Fitting a minibinder to a HAD family hydrolase

How can a small protein grip a surface that mixes water-loving carboxylates with oily side chains? That is the problem posed by this site on a HAD family hydrolase from uncultured Faecalibaculum sp.

Target sequence: MTGAIFDVDGTLLDSMGVWDTLASRYLMSQGIQPAPNLDSRVKTMSTDQAARYFQTVCGLQKSVEKIQTDIHDSLEQFYREEAELRPGMREFLDGLSAAGIRMCTATATDRTLVEAALKRCGVLHHFVGVFTCDEIGAGKDEPQIYEAALKHLQTEKSRTFVFEDALHALETAKKAGFRTVGVFEEHEPDQEAVQRSAEYYVRNQQDLARLLQTMESMEEES

Starting binder, with 64 residues and two helices: VTFFDADSSDPRAVRARYRFERGRLRRRLRAAVRSGDDDLADELRSLLRILVIQQQFYMFRIRR

Co-folded model of the target and the binder:
Amino acid sequence: MTGAIFDVDGTLLDSMGVWDTLASRYLMSQGIQPAPNLDSRVKTMSTDQAARYFQTVCGLQKSVEKIQTDIHDSLEQFYREEAELRPGMREFLDGLSAAGIRMCTATATDRTLVEAALKRCGVLHHFVGVFTCDEIGAGKDEPQIYEAALKHLQTEKSRTFVFEDALHALETAKKAGFRTVGVFEEHEPDQEAVQRSAEYYVRNQQDLARLLQTMESMEEES
Amino acid sequence: VTFFDADSSDPRAVRARYRFERGRLRRRLRAAVRSGDDDLADELRSLLRILVIQQQFYMFRIRR
């Protein structure tokens, strides 16, 4: 029995870029011209630090708590209304479902955000389970989220593919005995290491289409 | 109001604290809704949104 476990941000969704612009988009929505490099600075901050920076340096006249809920609501709006599937991913997921391949997600992102995006993209129904690091209690430097998804899929580990864009997550899945698919995502700094680590590497729609044929053949032969 | 283990570099401990606080607030929210305490329910919804975004910023910073 063949299975698939998908990371969401940077793998299913073309979404990692939201972090490049989240702070500047928020300040512009508040009528404040963002300083150069605002988004770079905020990437290294907690939300409390970012909120205090917006108050004291950028002149935003709101409480820290209100700024934090505003930022949450801005991120939620991105997932609910703007986030898109990577090119070719809809056809890939449709093909896996048609082949009877069971699928779950494994994500560090909040369940509410992920489900909103996948529902709006019309693909949530493909997944028999959504697993989050928060609910599992472990990050992707450990295999627990993938093991929980595997148990839910009831597939064989040696026939279960983990799709990830991040090197550390691919290495975790590989060490745990899963098949691995590295997905190109420009914010991962070492694409050569991803290619070396993963059994398969997909950059684009054509690569996804070829991988689909491979996975269809494996399921037919099981 | 903010849950964050600022003195720990152990992501497991930080995730456990977020999970605990989110669970506690969700239970309180369910109780407030059942009792019709709309002001408390709104406050708890705001706190839950704050915990979610705090956790997402944390997870983004440690993504590797």

All structures here are computed, and every verdict on binding is a prediction drawn from a modeled interface, not a measurement. Each step mutates the best design so far and is judged against it. Mutated residues always belong to the binder, and their contact partners to the target.

1. Problem: Q56Y replaces a helix 2 glutamine that touches target Trp19, Leu75, Thr109, Asp110 and Leu113 and hydrogen-bonds to the Asp110 backbone. Is predicted binding diminished? Solution: No, it is about the same. Tyrosine keeps Trp19 and Leu75 and hydrogen-bonds to Tyr79 instead, perhaps an even trade. The binder retains Gln56.

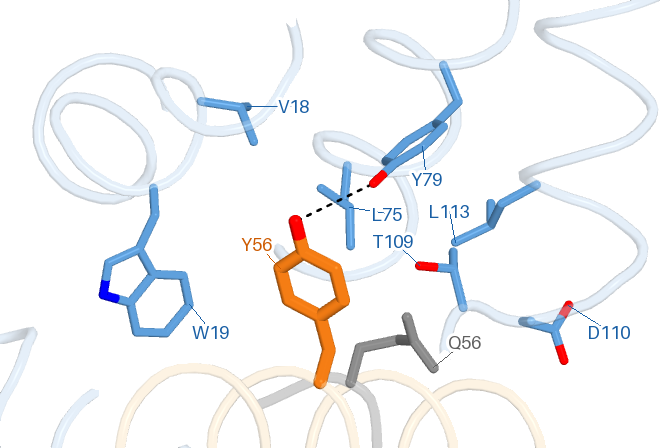
Q56Y near target Trp19, Tyr79 and Asp110, with the old side chain gray, the new one orange and target residues blue. Here and below, any dashes link polar atoms that lie close in one sampled model; some don't hold up in repeat predictions, and the text doesn't count them.

2. Problem: F57M removes a helix 2 ring nestled against target Trp19, Leu22, Thr47 and Ile71. Is modeled binding tighter, looser or the same? Solution: Looser, so Phe57 stays. Methionine reaches only Trp19 and Thr47, and in this design the flexible chain may fill the hydrophobic patch less well.

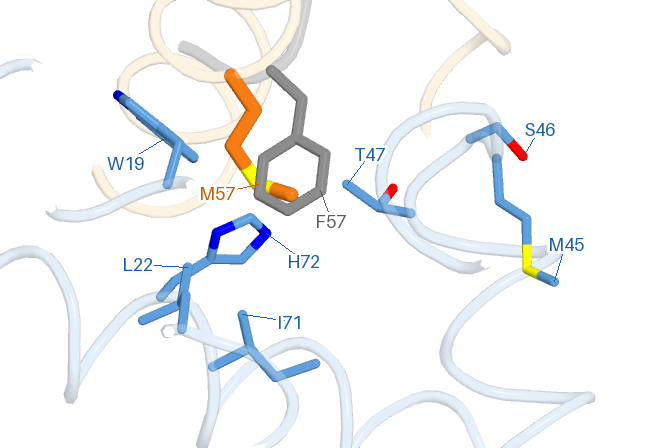
F57M among target Trp19, Leu22, Thr47 and Ile71.

3. Problem: T2V+F60Y changes a loop threonine grazing target Asp48 and Gln68, and a helix 2 phenylalanine against Trp19 and Lys43. Is the variant predicted to bind more strongly? Solution: Yes, and both mutations carry forward. Val2 has no lasting contact, while Tyr60 adds target Met16. That wider packing may help, though neither mutation is tested alone.

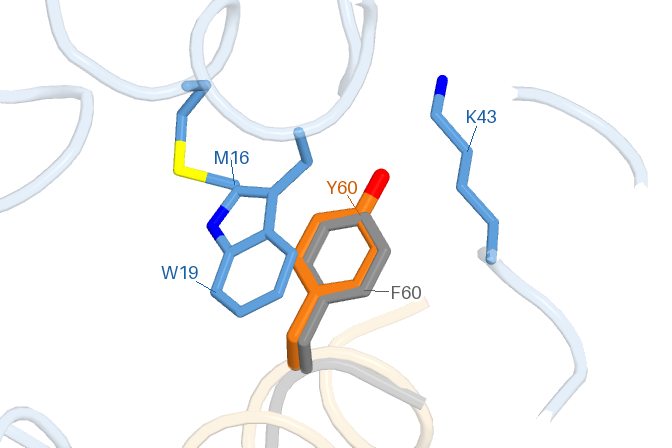
F60Y beside target Met16, Trp19 and Lys43.

4. Problem: R12M+R15K alters helix 1, where Arg12 forms a salt bridge with target Glu142, and Arg15 pairs with Asp141 while lying against Ala138 and Gly139. Is predicted binding diminished? Solution: Yes, greatly, and the pair is dropped. Met12 touches Glu142 without pairing charges; Lys15 keeps its bridge but loses the packing. Either loss could matter.

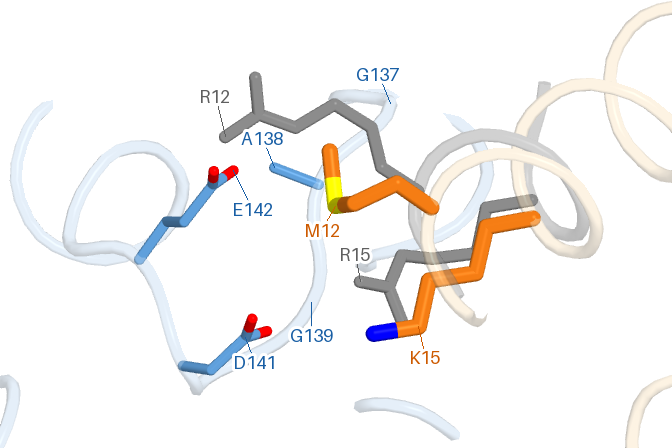
R12M+R15K near target Ala138, Asp141 and Glu142.

5. Problem: R49Q+Q54R+Y60F alters helix 2. Arg49 bridges to target Asp73 and touches Thr69 and His72, Gln54 hydrogen-bonds to Gln68, and Tyr60 meets Met16, Trp19 and Lys43. What is the computed verdict: tighter, looser or the same? Solution: Far looser; none is kept. Gln49 retains only His72, Phe60 only Trp19, and Arg54 switches to Asp48. That new salt bridge apparently cannot offset the combined losses.

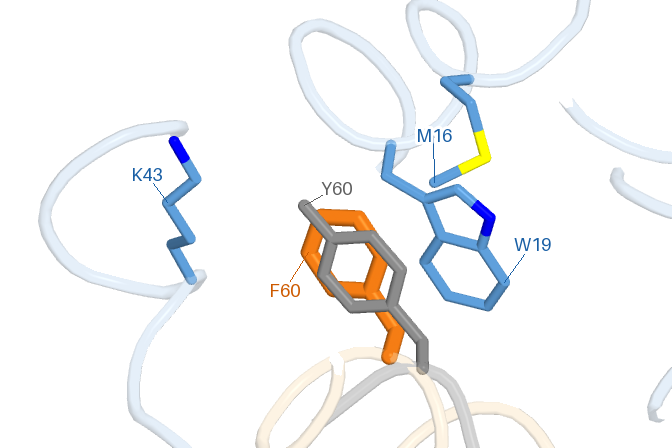
Y60F beside target Met16, Trp19 and Lys43.

6. Problem: V1A+Q54N shortens the terminal valine resting on target Glu65 and the glutamine bonded to Gln68. Is stronger binding predicted? Solution: No, it appears far weaker, and both are discarded. The binder cannot be placed reliably, so contacts offer no explanation. Asparagine may simply be too short to reach Gln68.

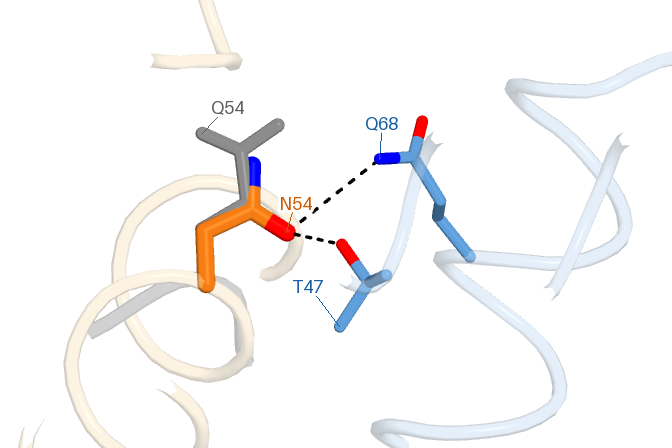
Q54N near target Thr47 and Gln68.

7. Problem: R15K+R22M+R63K changes arginines paired with target aspartates: Arg15 with Asp141, Arg22 on helix 1 with Asp110 and Asp134, and Arg63 on helix 2 with Asp7 and Asp165. Arg63 also meets Met16 and the Asp9 backbone. Is expected binding diminished? Solution: Yes, severely, so the arginines stay. No trustworthy arrangement emerges. Methionine lacks charge and lysine offers fewer hydrogen bonds, but the blame cannot be apportioned.

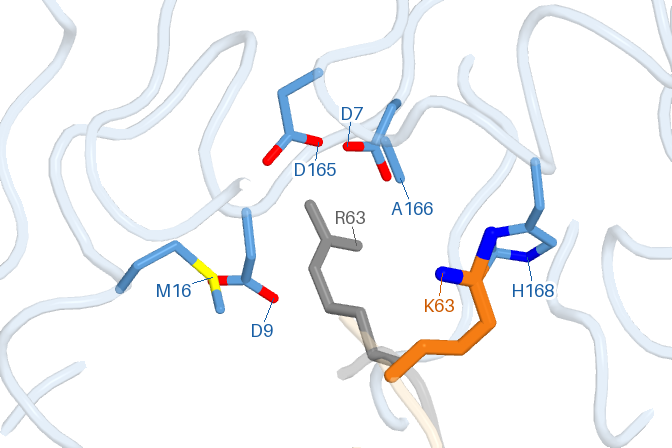
R63K near target Asp7, Asp9 and Asp165.

8. Problem: Y60R puts a cation in place of the ring against target Met16, Trp19 and Lys43. Is modeled binding tighter, looser or unchanged? Solution: Much looser, so Tyr60 stays. The binder sits differently, with Arg60 touching Met16 and bridging to Asp7 and Asp165. It may compete with binder Arg63 for those acids while giving up the aromatic packing.

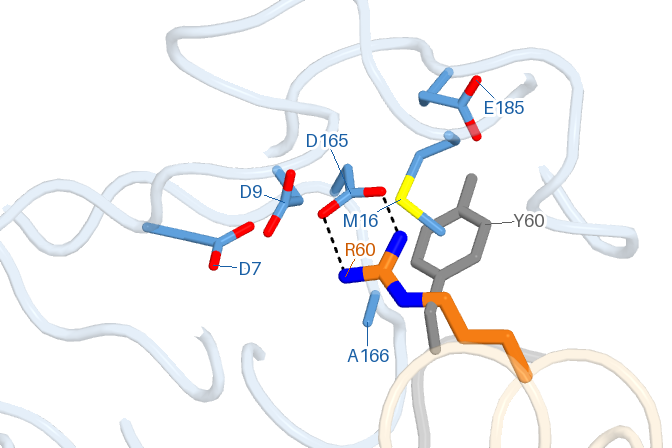
Y60R near target Asp7, Met16 and Asp165, with the old binder overlaid on the new pose.

9. Problem: V1Q+M59L+R61W changes Val1, against target Glu65, and two helix 2 residues: Met59, against Ala108, and Arg61, which touches Thr44 and Met45 and bonds to the latter's backbone. Is the variant predicted to bind more strongly? Solution: No, far more weakly, and it is set aside. Its placement is too uncertain to read contacts, though leucine's branching or tryptophan's bulk might fit poorly.

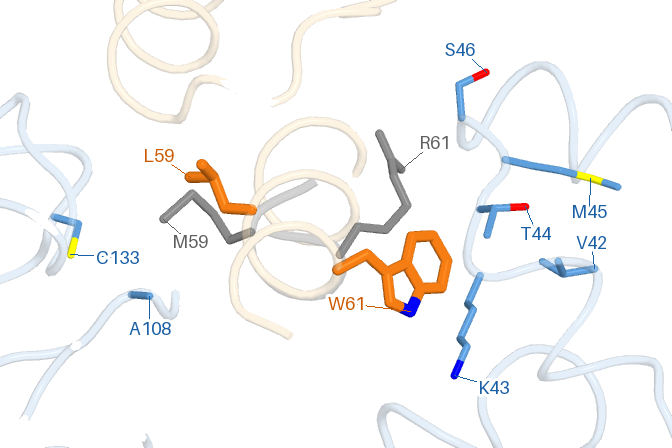
M59L+R61W near target Thr44, Met45 and Ala108.

10. Problem: R15I removes the arginine that lies along target Ala138 and Gly139 and pairs with Asp141. Is predicted binding diminished? Solution: No, it is enhanced, and Ile15 is adopted. It rests against Gly137 and Ala138, while binder Met59 gains Cys133 and binder Arg61 releases Thr44 and Met45. A compact hydrophobic group seems to suit this target loop better than a flexible, charged one.

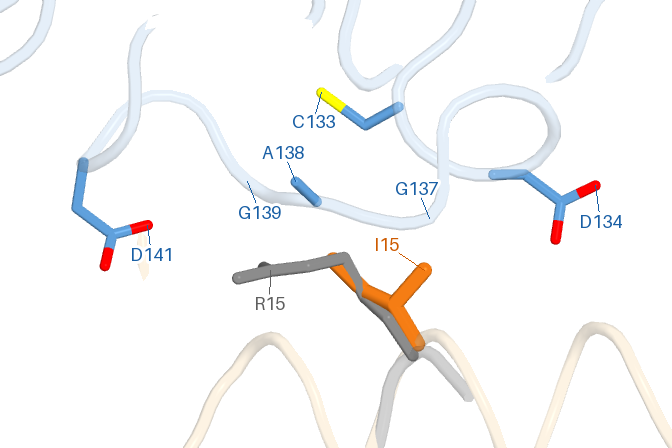
R15I beside target Gly137, Ala138 and Asp141.

11. Problem: A6P+R22K+I53V changes a loop alanine with no persistent partner, the arginine bridging target Asp110 and Asp134, and a helix 2 isoleucine against Thr47, Ile71, His72 and Leu75. Is computed binding tighter, looser or the same? Solution: Tighter, and all three carry forward. Pro6 still lacks a steady partner, Lys22 keeps both bridges, and Val53 loses Leu75, which binder Gln56 picks up. These contacts do not clearly explain the gain; proline might stiffen the loop.

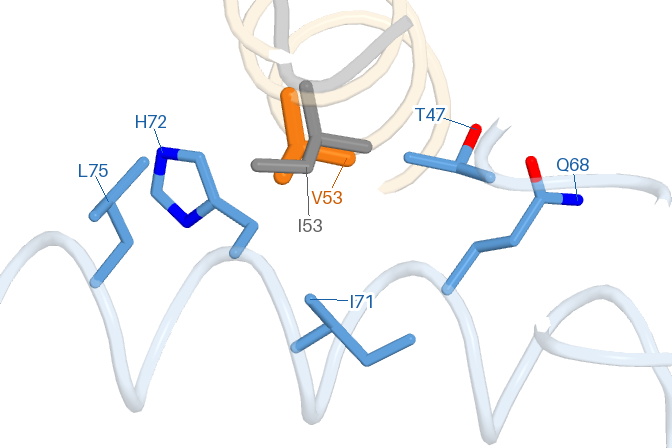
I53V among target Thr47, Ile71, His72 and Leu75.

12. Problem: Q55F replaces a helix 2 glutamine leaning on target Asp134. Is stronger binding predicted? Solution: Yes, and Phe55 is kept. It too leans on Asp134, which binder Lys22 now releases. Binder Tyr18 gains packing there and a hydrogen bond to Asp110, and Pro6 reaches target Ser46. The ring may offer a broader surface and help settle its neighbors.

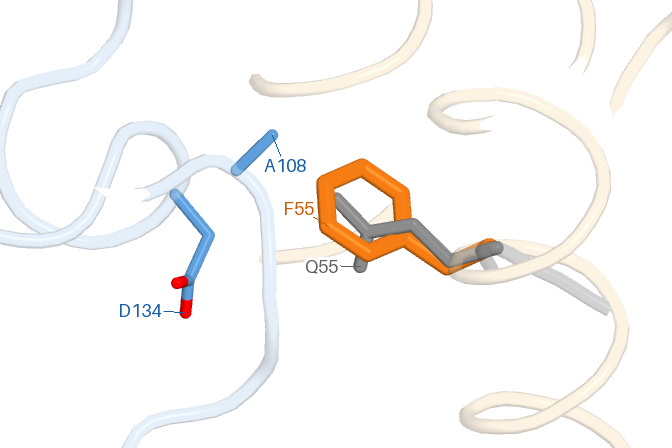
Q55F near target Ala108 and Asp134.

13. Problem: F57M returns in the updated binder, whose Phe57 still touches target Trp19, Leu22, Thr47 and Ile71. Is modeled binding diminished? Solution: No, it is comparable, and Phe57 remains. Methionine again misses Leu22 and Ile71, but now binder Gln56 gains Trp19 and the Ala108 backbone, and Tyr60 hydrogen-bonds to target Asp20. Such compensation could explain the difference from step 2.

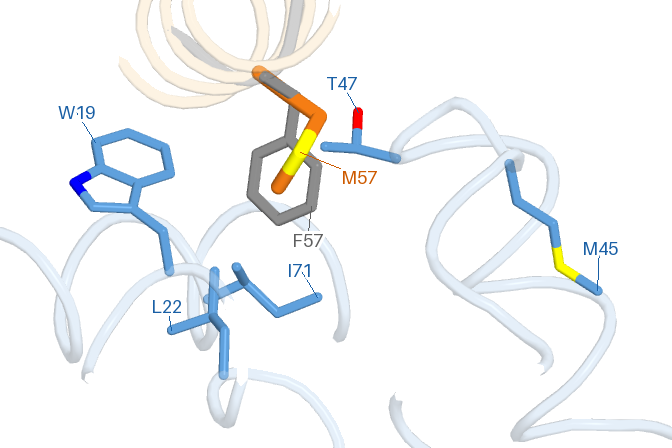
F57M near target Trp19, Leu22, Thr47 and Ile71.

14. Problem: K22D+Y60F reverses the charge paired with target Asp110 and removes the hydroxyl from the ring against Met16 and Trp19. Is predicted binding tighter, looser or the same? Solution: About the same, and neither is adopted. Asp22 has no stable contact and binder Tyr18 loses its bond to Asp110, but Phe60 keeps the packing and Arg63 gains the target's Asp9 backbone. Neither that salt bridge nor the hydroxyl seems essential here.

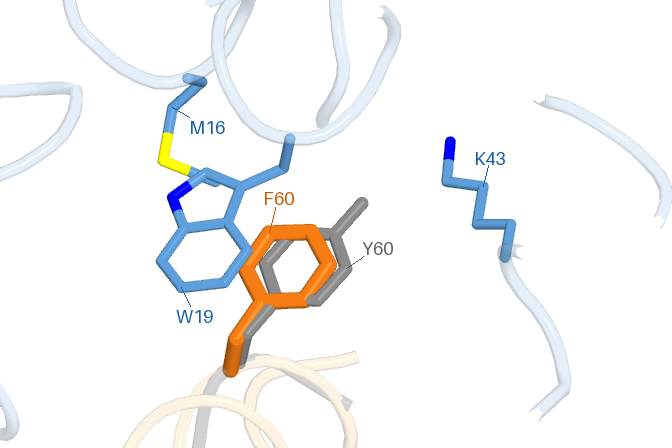
Y60F with target Met16, Trp19 and Lys43.

15. Problem: V1T+K22R+V53I changes Val1, which brushes target Asp48, Glu65 and Gln68; Lys22, paired with Asp110; and Val53, against Thr47, Ile71 and His72. Is the variant expected to bind more strongly? Solution: No, it appears comparable and is not kept. Thr1 grazes Asp48, Arg22 pairs with Asp134 instead, and Ile53 trades Thr47 for Leu75. Similar side chains plausibly make equivalent contacts.

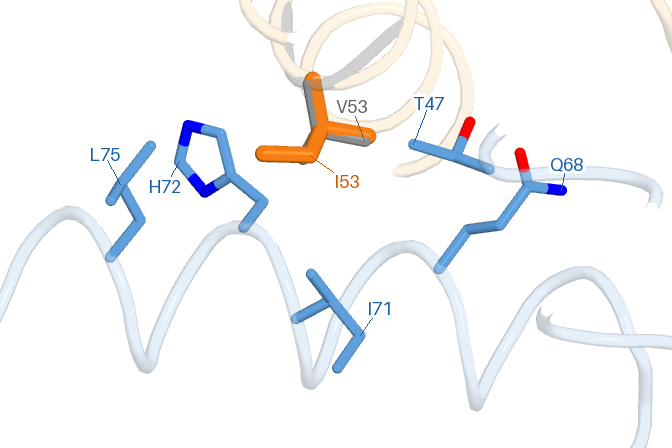
V53I among target Thr47, Ile71, His72 and Leu75.

16. Problem: F57Y adds a hydroxyl to the ring against target Trp19, Leu22, Thr47 and Ile71. Is computed binding diminished? Solution: No, it is roughly unchanged, and Phe57 stays. Tyrosine exchanges Leu22 and Ile71 for Ser46 and a hydrogen bond to the Lys43 backbone, so polar gains may balance lost hydrophobic packing.

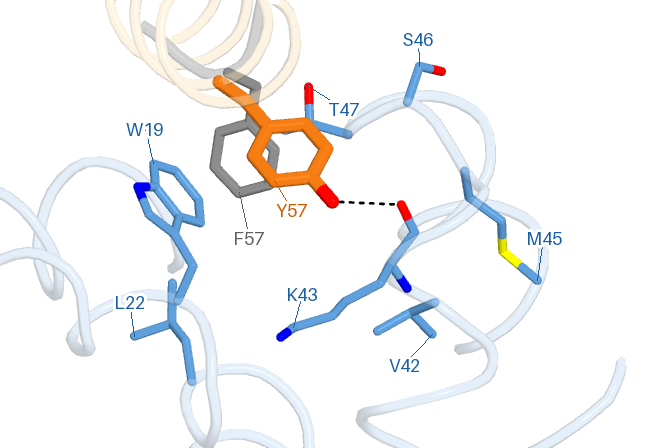
F57Y near target Trp19, Lys43, Ser46 and Thr47.

17. Problem: I15F+V53A+Y60R changes Ile15, now against target Cys133, Asp134, Gly137 and Ala138; Val53, against Thr47, Ile71 and His72; and Tyr60, against Met16 and Trp19. Is modeled binding tighter, looser or the same? Solution: Looser, and the set is dropped. Phe15 adds Gly139, Ala53 keeps only His72, and Arg60 lies against Trp19 and the positively charged Lys43. Lost packing and charge repulsion may both contribute.

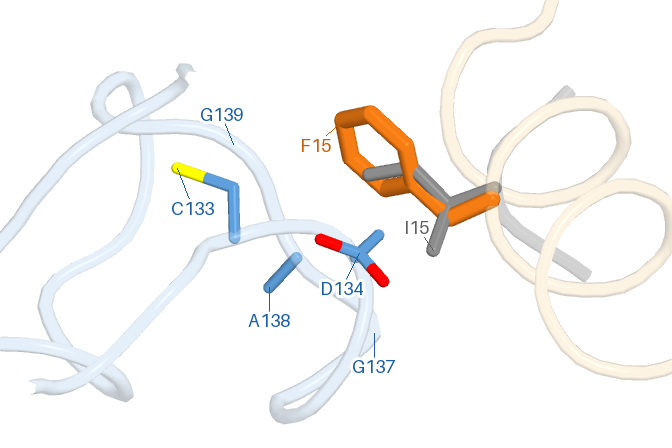
I15F beside target Cys133, Asp134, Gly137, Ala138 and Gly139.

The best design overall comes from step 12. It carries T2V+A6P+R15I+R22K+I53V+Q55F+F60Y, has a confidently modeled interface, and is predicted to bind far better than the start.

Final sequence: VVFFDPDSSDPRAVIARYRFEKGRLRRRLRAAVRSGDDDLADELRSLLRILVVQFQFYMYRIRR

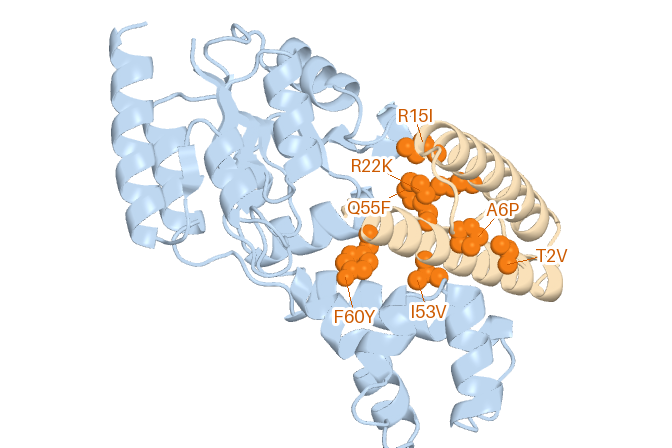
The whole final complex, with the target pale blue, the binder pale orange and side chains that differ from the start as orange spheres.

What does this target want? The predictions favor a hydrophobic face on binder helix 2: valine or isoleucine at 53 against target Ile71 and His72, phenylalanine at 55 over Asp134, and an aromatic ring at 60 against Met16 and Trp19. Position 57 suits phenylalanine, although the final design tolerates methionine or tyrosine. On helix 1, they favor isoleucine at 15 against the target loop at Gly137 and Ala138.

Around that packing, the favored design keeps binder Arg12, Arg49 and Arg63 facing target carboxylates, and Gln54 bonded to target Gln68. Their individual worth is uncertain, since each is replaced only alongside other mutations. Not every salt bridge is needed, as positions 15 and 22 suggest. The predictions argue against arginine at 60 and, more tentatively, against shrinking 53 to alanine or disturbing binder Met59 and Arg61 together.